# Side-chain changes in an antibody Fv designed against a serine/threonine protein phosphatase

The target was a serine/threonine protein phosphatase from Enterobacteriaceae.

Target sequence: MELIRYADINSDLYRHIWVVGDIHGCYSLLLTRLAQLNFSPDTDLLISTGDNIDRGKENLETLRLLNTSWFISVVGNHEAMALDAFETQDGNFWYINGGYWYDSVTEKDRQEPLNYY

Starting Fv, with heavy (HC) and light (LC) chains each numbered sequentially: VH: QVQLQQSGPRLVRPSQTLSLTCAISGDSINNDNAYSSWIRQSPSRGLEWLGRTFALPFVPNDYAVSVKSRITVNPDTSRNQFTLQLNSVTPEDTALYYCARTVIEKVGGTIRYSYYWGQGTLVTVSS VL: QSALTQPASVSGSPGQSITISCTGTSSDIGKYNFVNWYQQHPDKAPKVLLYEVSKRPSGVSSRFSGSKSGNTASLTISGLQAEDQADYHCSSLAANRLYVFGGGTKLTVL

Predicted complex (target, then binder):
Amino acid sequence: MELIRYADINSDLYRHIWVVGDIHGCYSLLLTRLAQLNFSPDTDLLISTGDNIDRGKENLETLRLLNTSWFISVVGNHEAMALDAFETQDGNFWYINGGYWYDSVTEKDRQEPLNYY
Amino acid sequence: QVQLQQSGPRLVRPSQTLSLTCAISGDSINNDNAYSSWIRQSPSRGLEWLGRTFALPFVPNDYAVSVKSRITVNPDTSRNQFTLQLNSVTPEDTALYYCARTVIEKVGGTIRYSYYWGQGTLVTVSS
Amino acid sequence: QSALTQPASVSGSPGQSITISCTGTSSDIGKYNFVNWYQQHPDKAPKVLLYEVSKRPSGVSSRFSGSKSGNTASLTISGLQAEDQADYHCSSLAANRLYVFGGGTKLTVL
């Protein structure tokens, strides 16, 4: 999968466009906020400025948002560290910066979220 | 490959509850990129959108104003189906009822929509 | 009674182009770009021809095109064929995440 560095967003295609930053694995809090906004997955778009993973406790759930039609994200520093760790097979820098949750994920679950990038 | 199979009674008495079921094959009711709808059709009113469910806890169901006080759409994960429940029916609820499902996919950075409809169930409300 | 107004019937000859209108308000068609068009043959469920005003699902002929201006959306069928004889419906997103349909248009191919 090629990384797309830029994307044009046509606002005419959406009822509402929301922007969020630094989710850091806070999936349940994010969903609570979307419910409060009356977010509609068929007509609304959520854009993340990156750093969706690490430090929080719901990192896999947060990454799975990338497979939805209504969530898009730039690649943040923590996502870049994760991708670099897999390319180089050296996760030490990522682990130190909050990537340690990945060691407790089952083998099956380790592969699924990375396929979304 | 997604198919919708409807079932339920074809005759319901006034004041009773109309209950229809739509079974999904080829997709999960819990697909985050999909929603399921009920639509009905009559000669006098044409197509009428009734409501839908995303089957997501943070997204409430949407119901048409005309039926909001009487309608419930329920997803059923264990049977991979969703139901329509319309209370206190009158002869004006006589119609051909359709279930429908919309699946939204990201493919190579673009969004694609797939639309699926059940076969329709003609429900008569009569004494 | 329907929230969106369509002509009750239109007709055309094979090879011609025809246009079906769908008129709403500034609170639905005029506000959002969530207009769908449906084709329905007798005794069949509706089939989506266009979504988001002008986009075609996979498998729908490029003879079907859509546009909107102000509170009116339009479906154009070019190169009319006998198989295009059907009912045509429009729908639009309305307020509060709700959808509404037009009354339908019967297309006769002469």
């Amino acid at each position: 999968m090629e990384l797309i560095r830029y994307a044009d967003i046509n606002s005419d295609l959406y009822r509402h466009i929301w922007v969020v930053g630094d989710i850091h694995g806070c999936y349940s809090l994010l969903l609570t906020r979307l419910a409060q906004l009356n977010f509609s997955p068929d007509t609304d778009l959520l854009i993340s400025t990156g750093d969706n993973i690490d430090r929080g406790k719901e990192n896999l759930e947060t990454l799975r948002l990338l497979n939805t039609s209504w969530f898009i994200s730039v690649v943040g520093n923590h996502e870049a560290m994760a991708l670099d760790a897999f390319e180089t097979q050296d996760g030490n820098f990522w682990y130190i910066n909050g990537g340690y949750w990945y060691d407790s994920v089952t083998e099956k679950d380790r592969q699924e979220p990375l396929n979304y990038y | 490959q997604v198919q919708l199979q409807q079932s339920g009674p074809r005759l319901v008495r006034p004041s009773q509850t109309l209950s229809l079921t739509c079974a999904i094959s080829g997709d999960s009711i819990n697909n985050d990129n999909a929603y399921s709808s009920w639509i009905r059709q009559s000669p006098s009113r044409g197509l009428e959108w009734l409501g839908r469910t995303f089957a997501l806890p943070f997204v409430p169901n949407d119901y048409a104003v005309s039926v909001k006080s009487r309608i419930t759409v329920n997803p059923d994960t264990s049977r991979n189906q969703f139901t329509l429940q319309l209370n206190s029916v009158t002869p004006e609820d006589t119609a051909l009822y359709y279930c429908a499902r919309t699946v939204i996919e990201k493919v190579g950075g673009t969004i694609r929509y797939s639309y699926y409809w059940g076969q329709g169930t003609l429900v008569t409300v009569s004494s | 009674q329907s929230a969106l107004t369509q002509p009750a019937s239109v007709s055309g000859s094979p090879g011609q182009s025809i246009t079906i209108s769908c008129t709403g308000t500034s609170s639905d068609i005029g506000k959002y770009n969530f207009v769908n068009w449906y084709q329905q043959h007798p005794d069949k469920a509706p089939k989506v021809l266009l979504y988001e005003v002008s986009k075609r699902p996979s498998g729908v002929s490029s003879r079907f095109s859509g546009s909107k201006s102000g509170n009116t959306a339009s479906l154009t069928i070019s190169g009319l064929q006998a198989e295009d004889q059907a009912d045509y419906h429009c729908s639009s997103l309305a307020a509060n995440r709700l959808y509404v349909f037009g009354g339908g248009t019967k297309l006769t191919v002469l």

All structures and binding effects described here were computed, not measured.

## The loops around target P41, D42 and the L66–F71 stretch

Round 1 tested HC D32P + LC L98P. HC D32 only grazed target T68 and W70, and LC L98 made no consistent contact. Here the pair lowered predicted binding, and the variant could not be placed reliably on the target. Because neither original residue made much contact, one or both prolines may have distorted a binding loop.

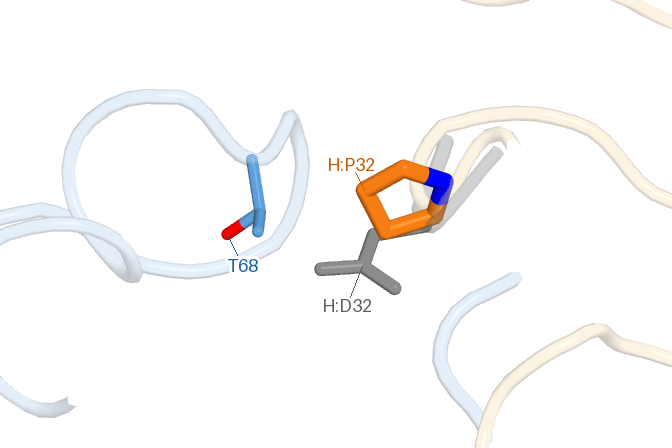
HC D32P beside target T68, with the old side chain in gray, the new one in orange and the target in blue. Throughout, dashed lines are the polar contacts of just the one model drawn; only those that persist from model to model count as bonds in the text.

Round 2 combined HC F54L + HC K106E. HC F54 rested against target P41 and D42, while HC K106 lay along T68 and S69 and hydrogen-bonded to the backbone of L66, T68 and F71. Checked in silico, the pair looked like a major downgrade. No dependable binding mode emerged. Leucine lacks the flat aromatic face, and glutamate cannot donate hydrogen bonds to backbone carbonyls, but the two effects were not separated.

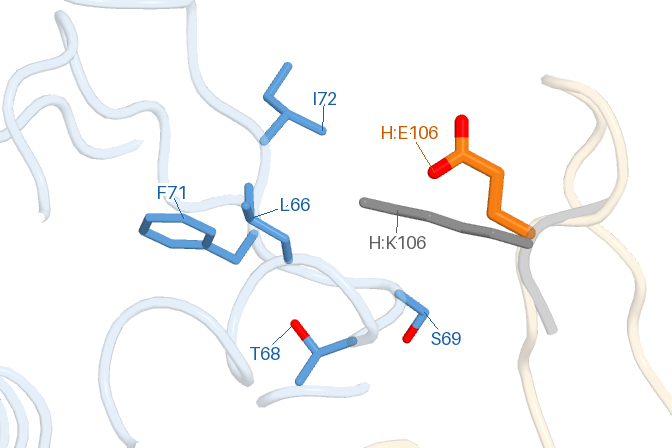
HC K106E, overlaid on the reference pose, with target L66, T68, S69, F71 and I72.

Round 3 introduced HC F54G + HC F58Y. HC F54 covered target P41 and D42, and HC F58 sat on a hydrophobic patch formed by L31, L34 and W70. Given these changes, the model expected greatly diminished binding. The complex was poorly defined. Glycine may have left a gap, and the tyrosine hydroxyl may have been costly to bury among nonpolar side chains.

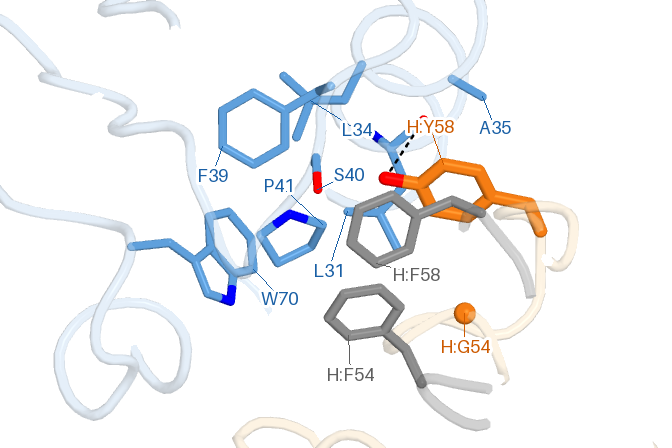
HC F54G + HC F58Y among target residues including L31, L34, P41 and W70.

Round 4 paired HC F54A + LC Y99R, replacing the ring against target P41 and D42 and a tyrosine that hydrogen-bonded to D42. According to the model, the pair likely diminished binding severely. No reliable pose was found. Although arginine can pair with aspartate, the added charge evidently did not make up for removing both aromatic residues.

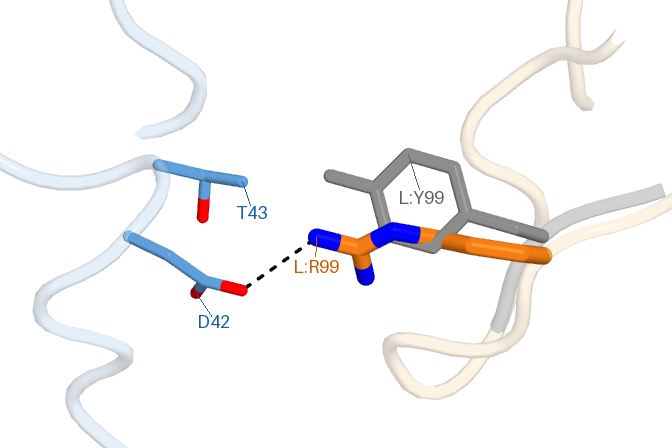
LC Y99R with target D42 and T43.

## The light chain near target R15 and D42

Round 5 made the single change LC R97W. The arginine lay against target R15 and S40 and hydrogen-bonded to N38. Should this change be made, recognition of the target was predicted to deteriorate sharply. The variant's placement was uncertain, but a rigid, bulky indole may have fitted poorly on this polar loop surface.

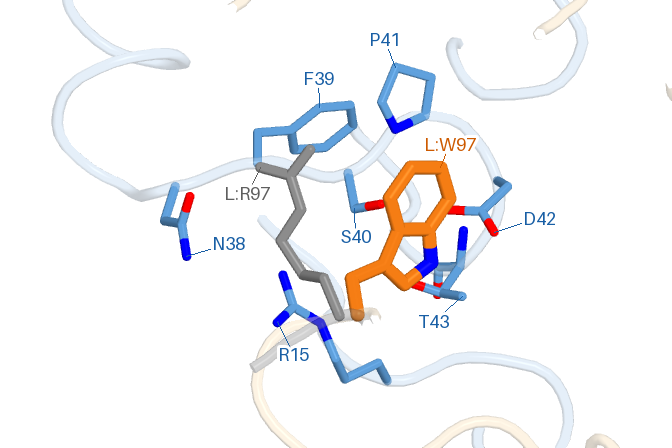
LC R97W, overlaid on the reference pose, with target R15 and N38 through T43.

Round 6 tested LC Y32F + LC Y99I. LC Y32 leaned on target R15, and LC Y99 hydrogen-bonded to D42. If both changes were introduced, binding was expected to weaken greatly. No trustworthy complex was obtained. Phenylalanine retains a ring, whereas isoleucine loses both ring and hydroxyl, so LC Y99I was the more plausible cause, though it was not tested alone.

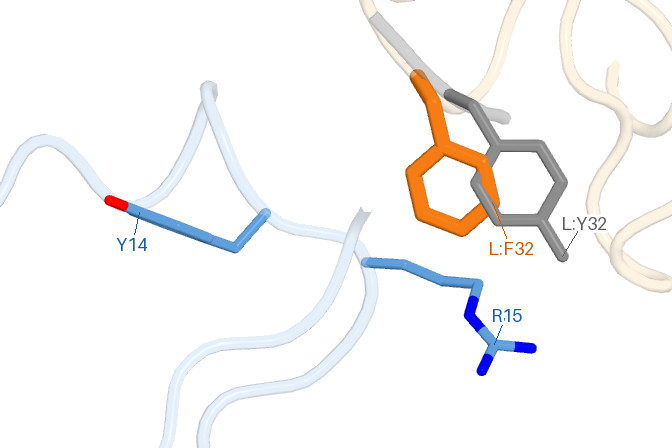
LC Y32F with target Y14 and R15.

## CDR-H2, CDR-H3 and neighboring light-chain loops

Round 7 examined HC F54Y, adding a hydroxyl to the ring that contacted target P41 and D42. Here the change lowered predicted binding. The tyrosine kept both contacts and hydrogen-bonded to D42. HC F58 also gained target A35 and F39, while HC I111 lost S69. These contacts did not readily explain the decline, though desolvating the hydroxyl may have cost more than its new bond returned.

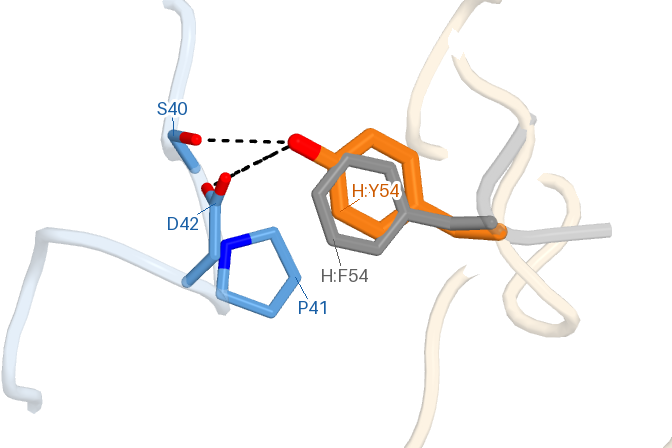
HC F54Y with target S40, P41 and D42.

Round 8 tested HC K106L, removing the amine that bonded to the target backbone at L66, T68 and F71. In silico, the change looked neutral. Leucine retained only the contact with S69, while HC N33 gained packing on target S69 and HC I111 shifted from S69 to Y14. The lysine's hydrogen bonds thus appeared dispensable, suggesting that the loss in round 2 arose from the negative charge, from HC F54L, or from both.

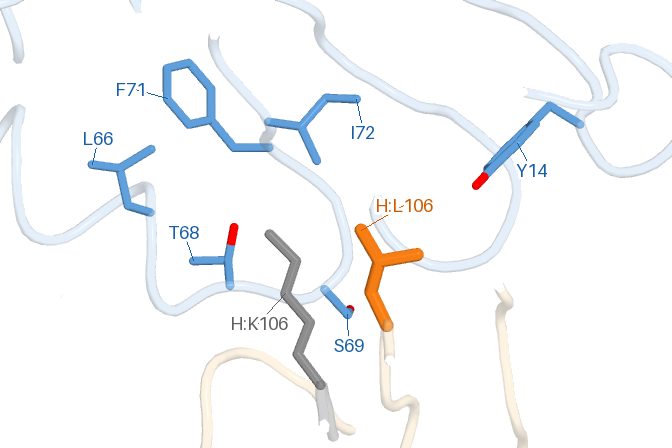
HC K106L with target Y14, L66, T68, S69, F71 and I72.

Round 9 introduced LC A95D at a position with no persistent target contact. Given this change, the model expected essentially unaltered binding. The aspartate also stayed clear of the target, probably explaining its lack of effect, although LC L93 now touched target R15. The starting design remained the reference.

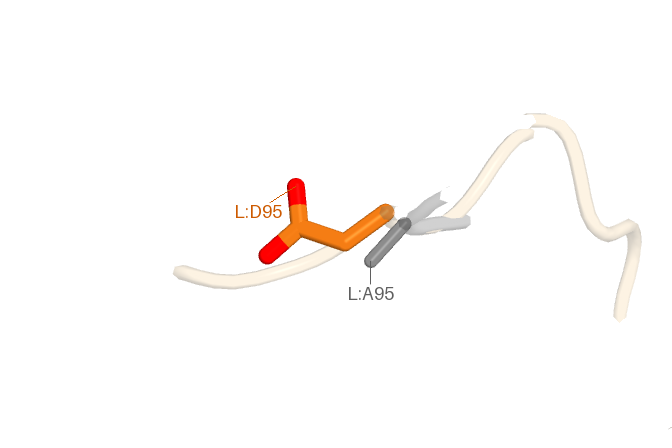
LC A95D, with no target residue near enough to be drawn.

## The target L13–R15 segment and the adjoining surface

Round 10 combined HC F58Y + LC F34N. HC F58 contacted target L31, L34 and W70, and LC F34 lay across L13, Y14 and T43. By the model's account, the pair likely reduced binding substantially. The variant had no well-defined pose. Both changes made a nonpolar contact residue more polar, and either could have been responsible.

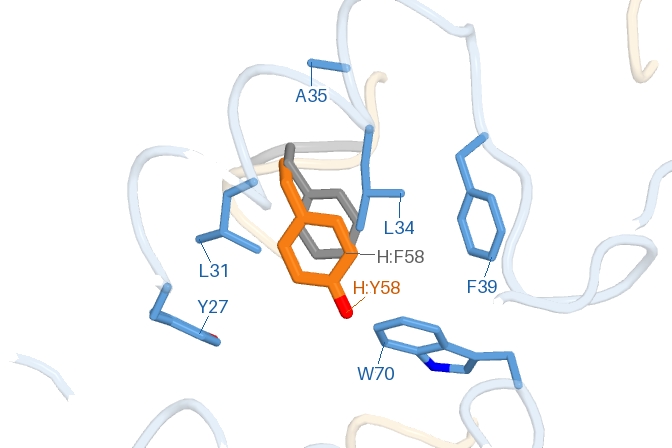
HC F58Y with target Y27, L31, L34, A35, F39 and W70.

Round 11 tested HC I111P + LC K55W. HC I111 rested on target S69, and LC K55 only brushed L13. Should both changes be made, recognition was predicted to improve, and this variant became the reference. HC P111 settled against target L13 and Y14, and LC W55 also covered L13. Elsewhere, HC L56 gained target P41 and W70 and HC N33 gained packing on S69, while HC K106 lost its bond to L66 and LC R97 its packing on R15. Fuller burial of the hydrophobic L13 was a plausible reason, but neither change could be credited individually.

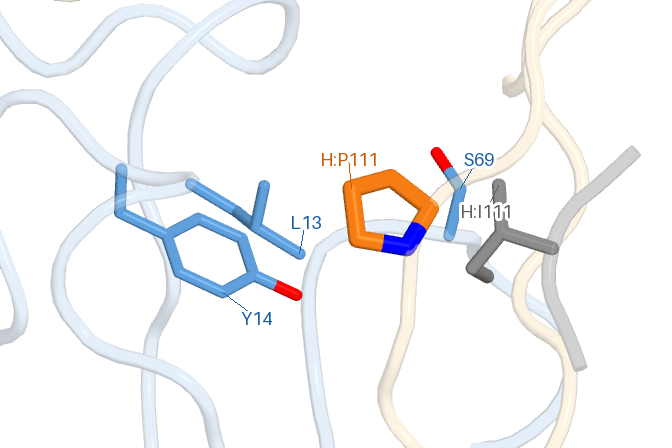
HC I111P with target L13, Y14 and S69.

## The pocket holding target D42

Round 12 introduced HC Y113R, replacing a tyrosine that hydrogen-bonded to the backbone of target D42. If arginine was placed there, binding was expected to improve, and the change was carried into the reference. HC R113 kept the backbone bond and added a salt bridge to the D42 carboxylate. LC R97 meanwhile bonded to the backbone of target N38 and approached the like-charged R15. The gain probably came from complementing the charge of D42 without surrendering the existing bond.

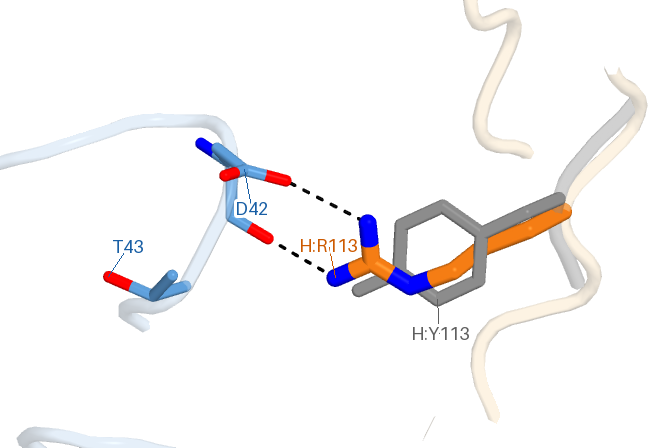
HC Y113R with target D42 and T43.

Round 13 paired HC Y35K + HC I104R. HC Y35 touched and hydrogen-bonded to target D42, while HC I104 contacted D42 and S69 and bonded to S69 through its own backbone. Here the pair lowered computed binding. HC K35 formed a salt bridge with D42, and HC R104 kept the earlier contacts while adding bonds to the target backbone at P41 and D44. However, HC R52 lost its packing and salt bridge with D42, and HC N33 lost its bond to target N67. The extra cations may have crowded an aspartate whose charge was already satisfied.

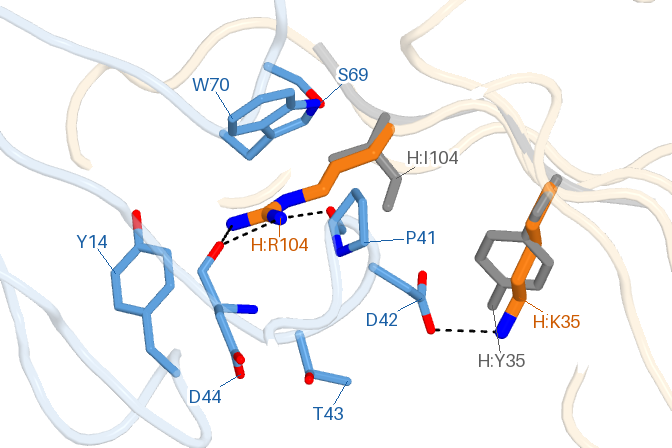
HC Y35K + HC I104R among target residues including P41, D42, D44 and S69.

## The target's N-terminal region and the N38–F39 edge

Round 14 tested HC P111M + LC F34N. HC P111 contacted target L13 and Y14, and LC F34 now lay against Y14, R15 and T43. Checked computationally, the pair looked like a downgrade. Methionine kept only Y14, asparagine scarcely reached L13 and T43, and the HC G109 backbone lost its bond to target Y14. Thinner packing over this segment was the likely cause. Both variants containing LC F34N fared worse, but neither isolated it.

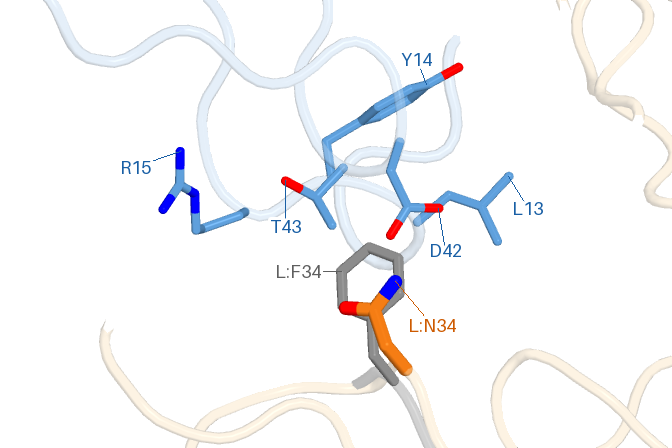
LC F34N with target L13, Y14, R15, D42 and T43.

Round 15 introduced LC E52Y, where the glutamate lay against target L13. Given this change, the model expected binding much like that of the reference. Tyrosine also contacted L13, and LC L93 gained target T43, while HC G109 lost its bond to Y14. These differences may have offset one another, and the change was not kept.

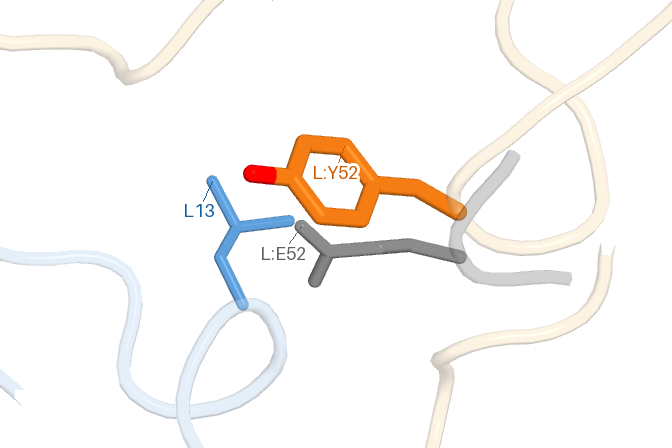
LC E52Y with target L13.

Round 16 examined HC G109W, at a glycine whose backbone hydrogen-bonded to target Y14. From what the model indicated, the change likely had no appreciable effect on binding, and it was not retained. Tryptophan reached target I4, A7, I9 and I72, but the bond to Y14 disappeared. The new hydrophobic contact may only have repaid the loss of that bond and of glycine's conformational freedom.

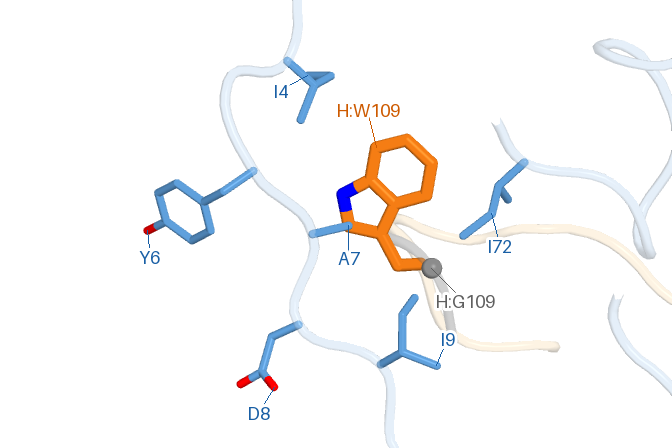
HC G109W with target I4, Y6, A7, D8, I9 and I72.

Round 17 tested LC R97S. The arginine bonded to the backbone of target N38 and F39 but sat near the positive charge of R15. Should serine be substituted, recognition was predicted to continue largely unaltered, so the reference stood. LC S97 hydrogen-bonded to R15 instead, and relief of charge repulsion may have balanced the lost backbone bonds. Together with round 5, run on an earlier reference, this suggested a site suited to small or flexible polar residues.

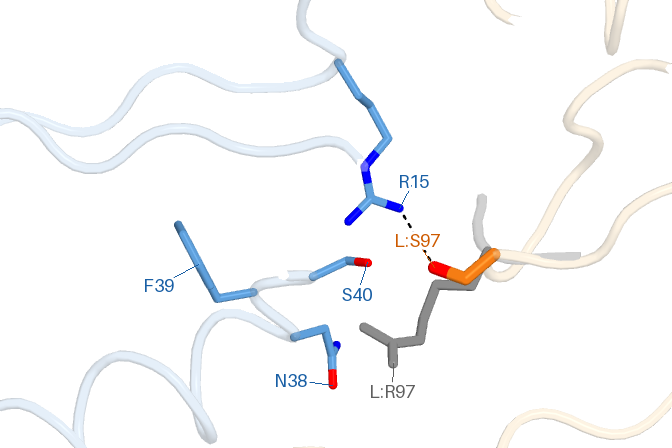
LC R97S with target R15, N38, F39 and S40.

## The interface as a whole

The best design carried HC I111P + HC Y113R + LC K55W. Its predicted binding was far better than that of the starting Fv, with moderate confidence in the modelled interface.

Final sequence: VH: QVQLQQSGPRLVRPSQTLSLTCAISGDSINNDNAYSSWIRQSPSRGLEWLGRTFALPFVPNDYAVSVKSRITVNPDTSRNQFTLQLNSVTPEDTALYYCARTVIEKVGGTPRRSYYWGQGTLVTVSS VL: QSALTQPASVSGSPGQSITISCTGTSSDIGKYNFVNWYQQHPDKAPKVLLYEVSWRPSGVSSRFSGSKSGNTASLTISGLQAEDQADYHCSSLAANRLYVFGGGTKLTVL

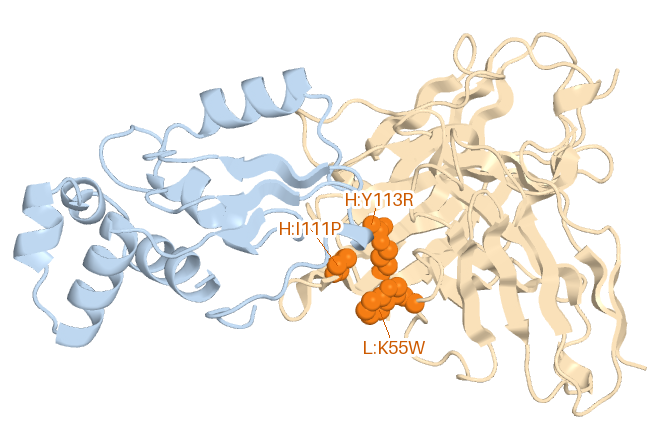
The final complex, with the target in pale blue, the binder in pale orange and the side chains that differ from the start as orange spheres.

The predictions favored a binder that enclosed target D42, with salt bridges from HC R52 and HC R113, hydrogen bonds from HC Y35 and LC Y99, and nonpolar packing from HC F54 and HC I104. They also favored ring-shaped, hydrophobic side chains over target L13 and Y14, supplied by HC P111, LC W55 and LC F34. HC F58 covered the target patch around L31, L34 and W70, although its contribution was never isolated.

The predictions argued against a hydroxyl on HC F54 and tryptophan at LC 97. On the evidence of paired changes, they also disfavored further cations around target D42, prolines at HC 32 and LC 98, loss of the rings at HC 54, LC 34 or LC 99, and tyrosine at HC 58. HC 106, HC 109, LC 52, LC 95 and LC 97 each tolerated a substitution without predicted benefit. Overall, the computed preference was for balanced charge at D42 and close nonpolar cover of L13 and Y14, and additional contacts alone were not enough.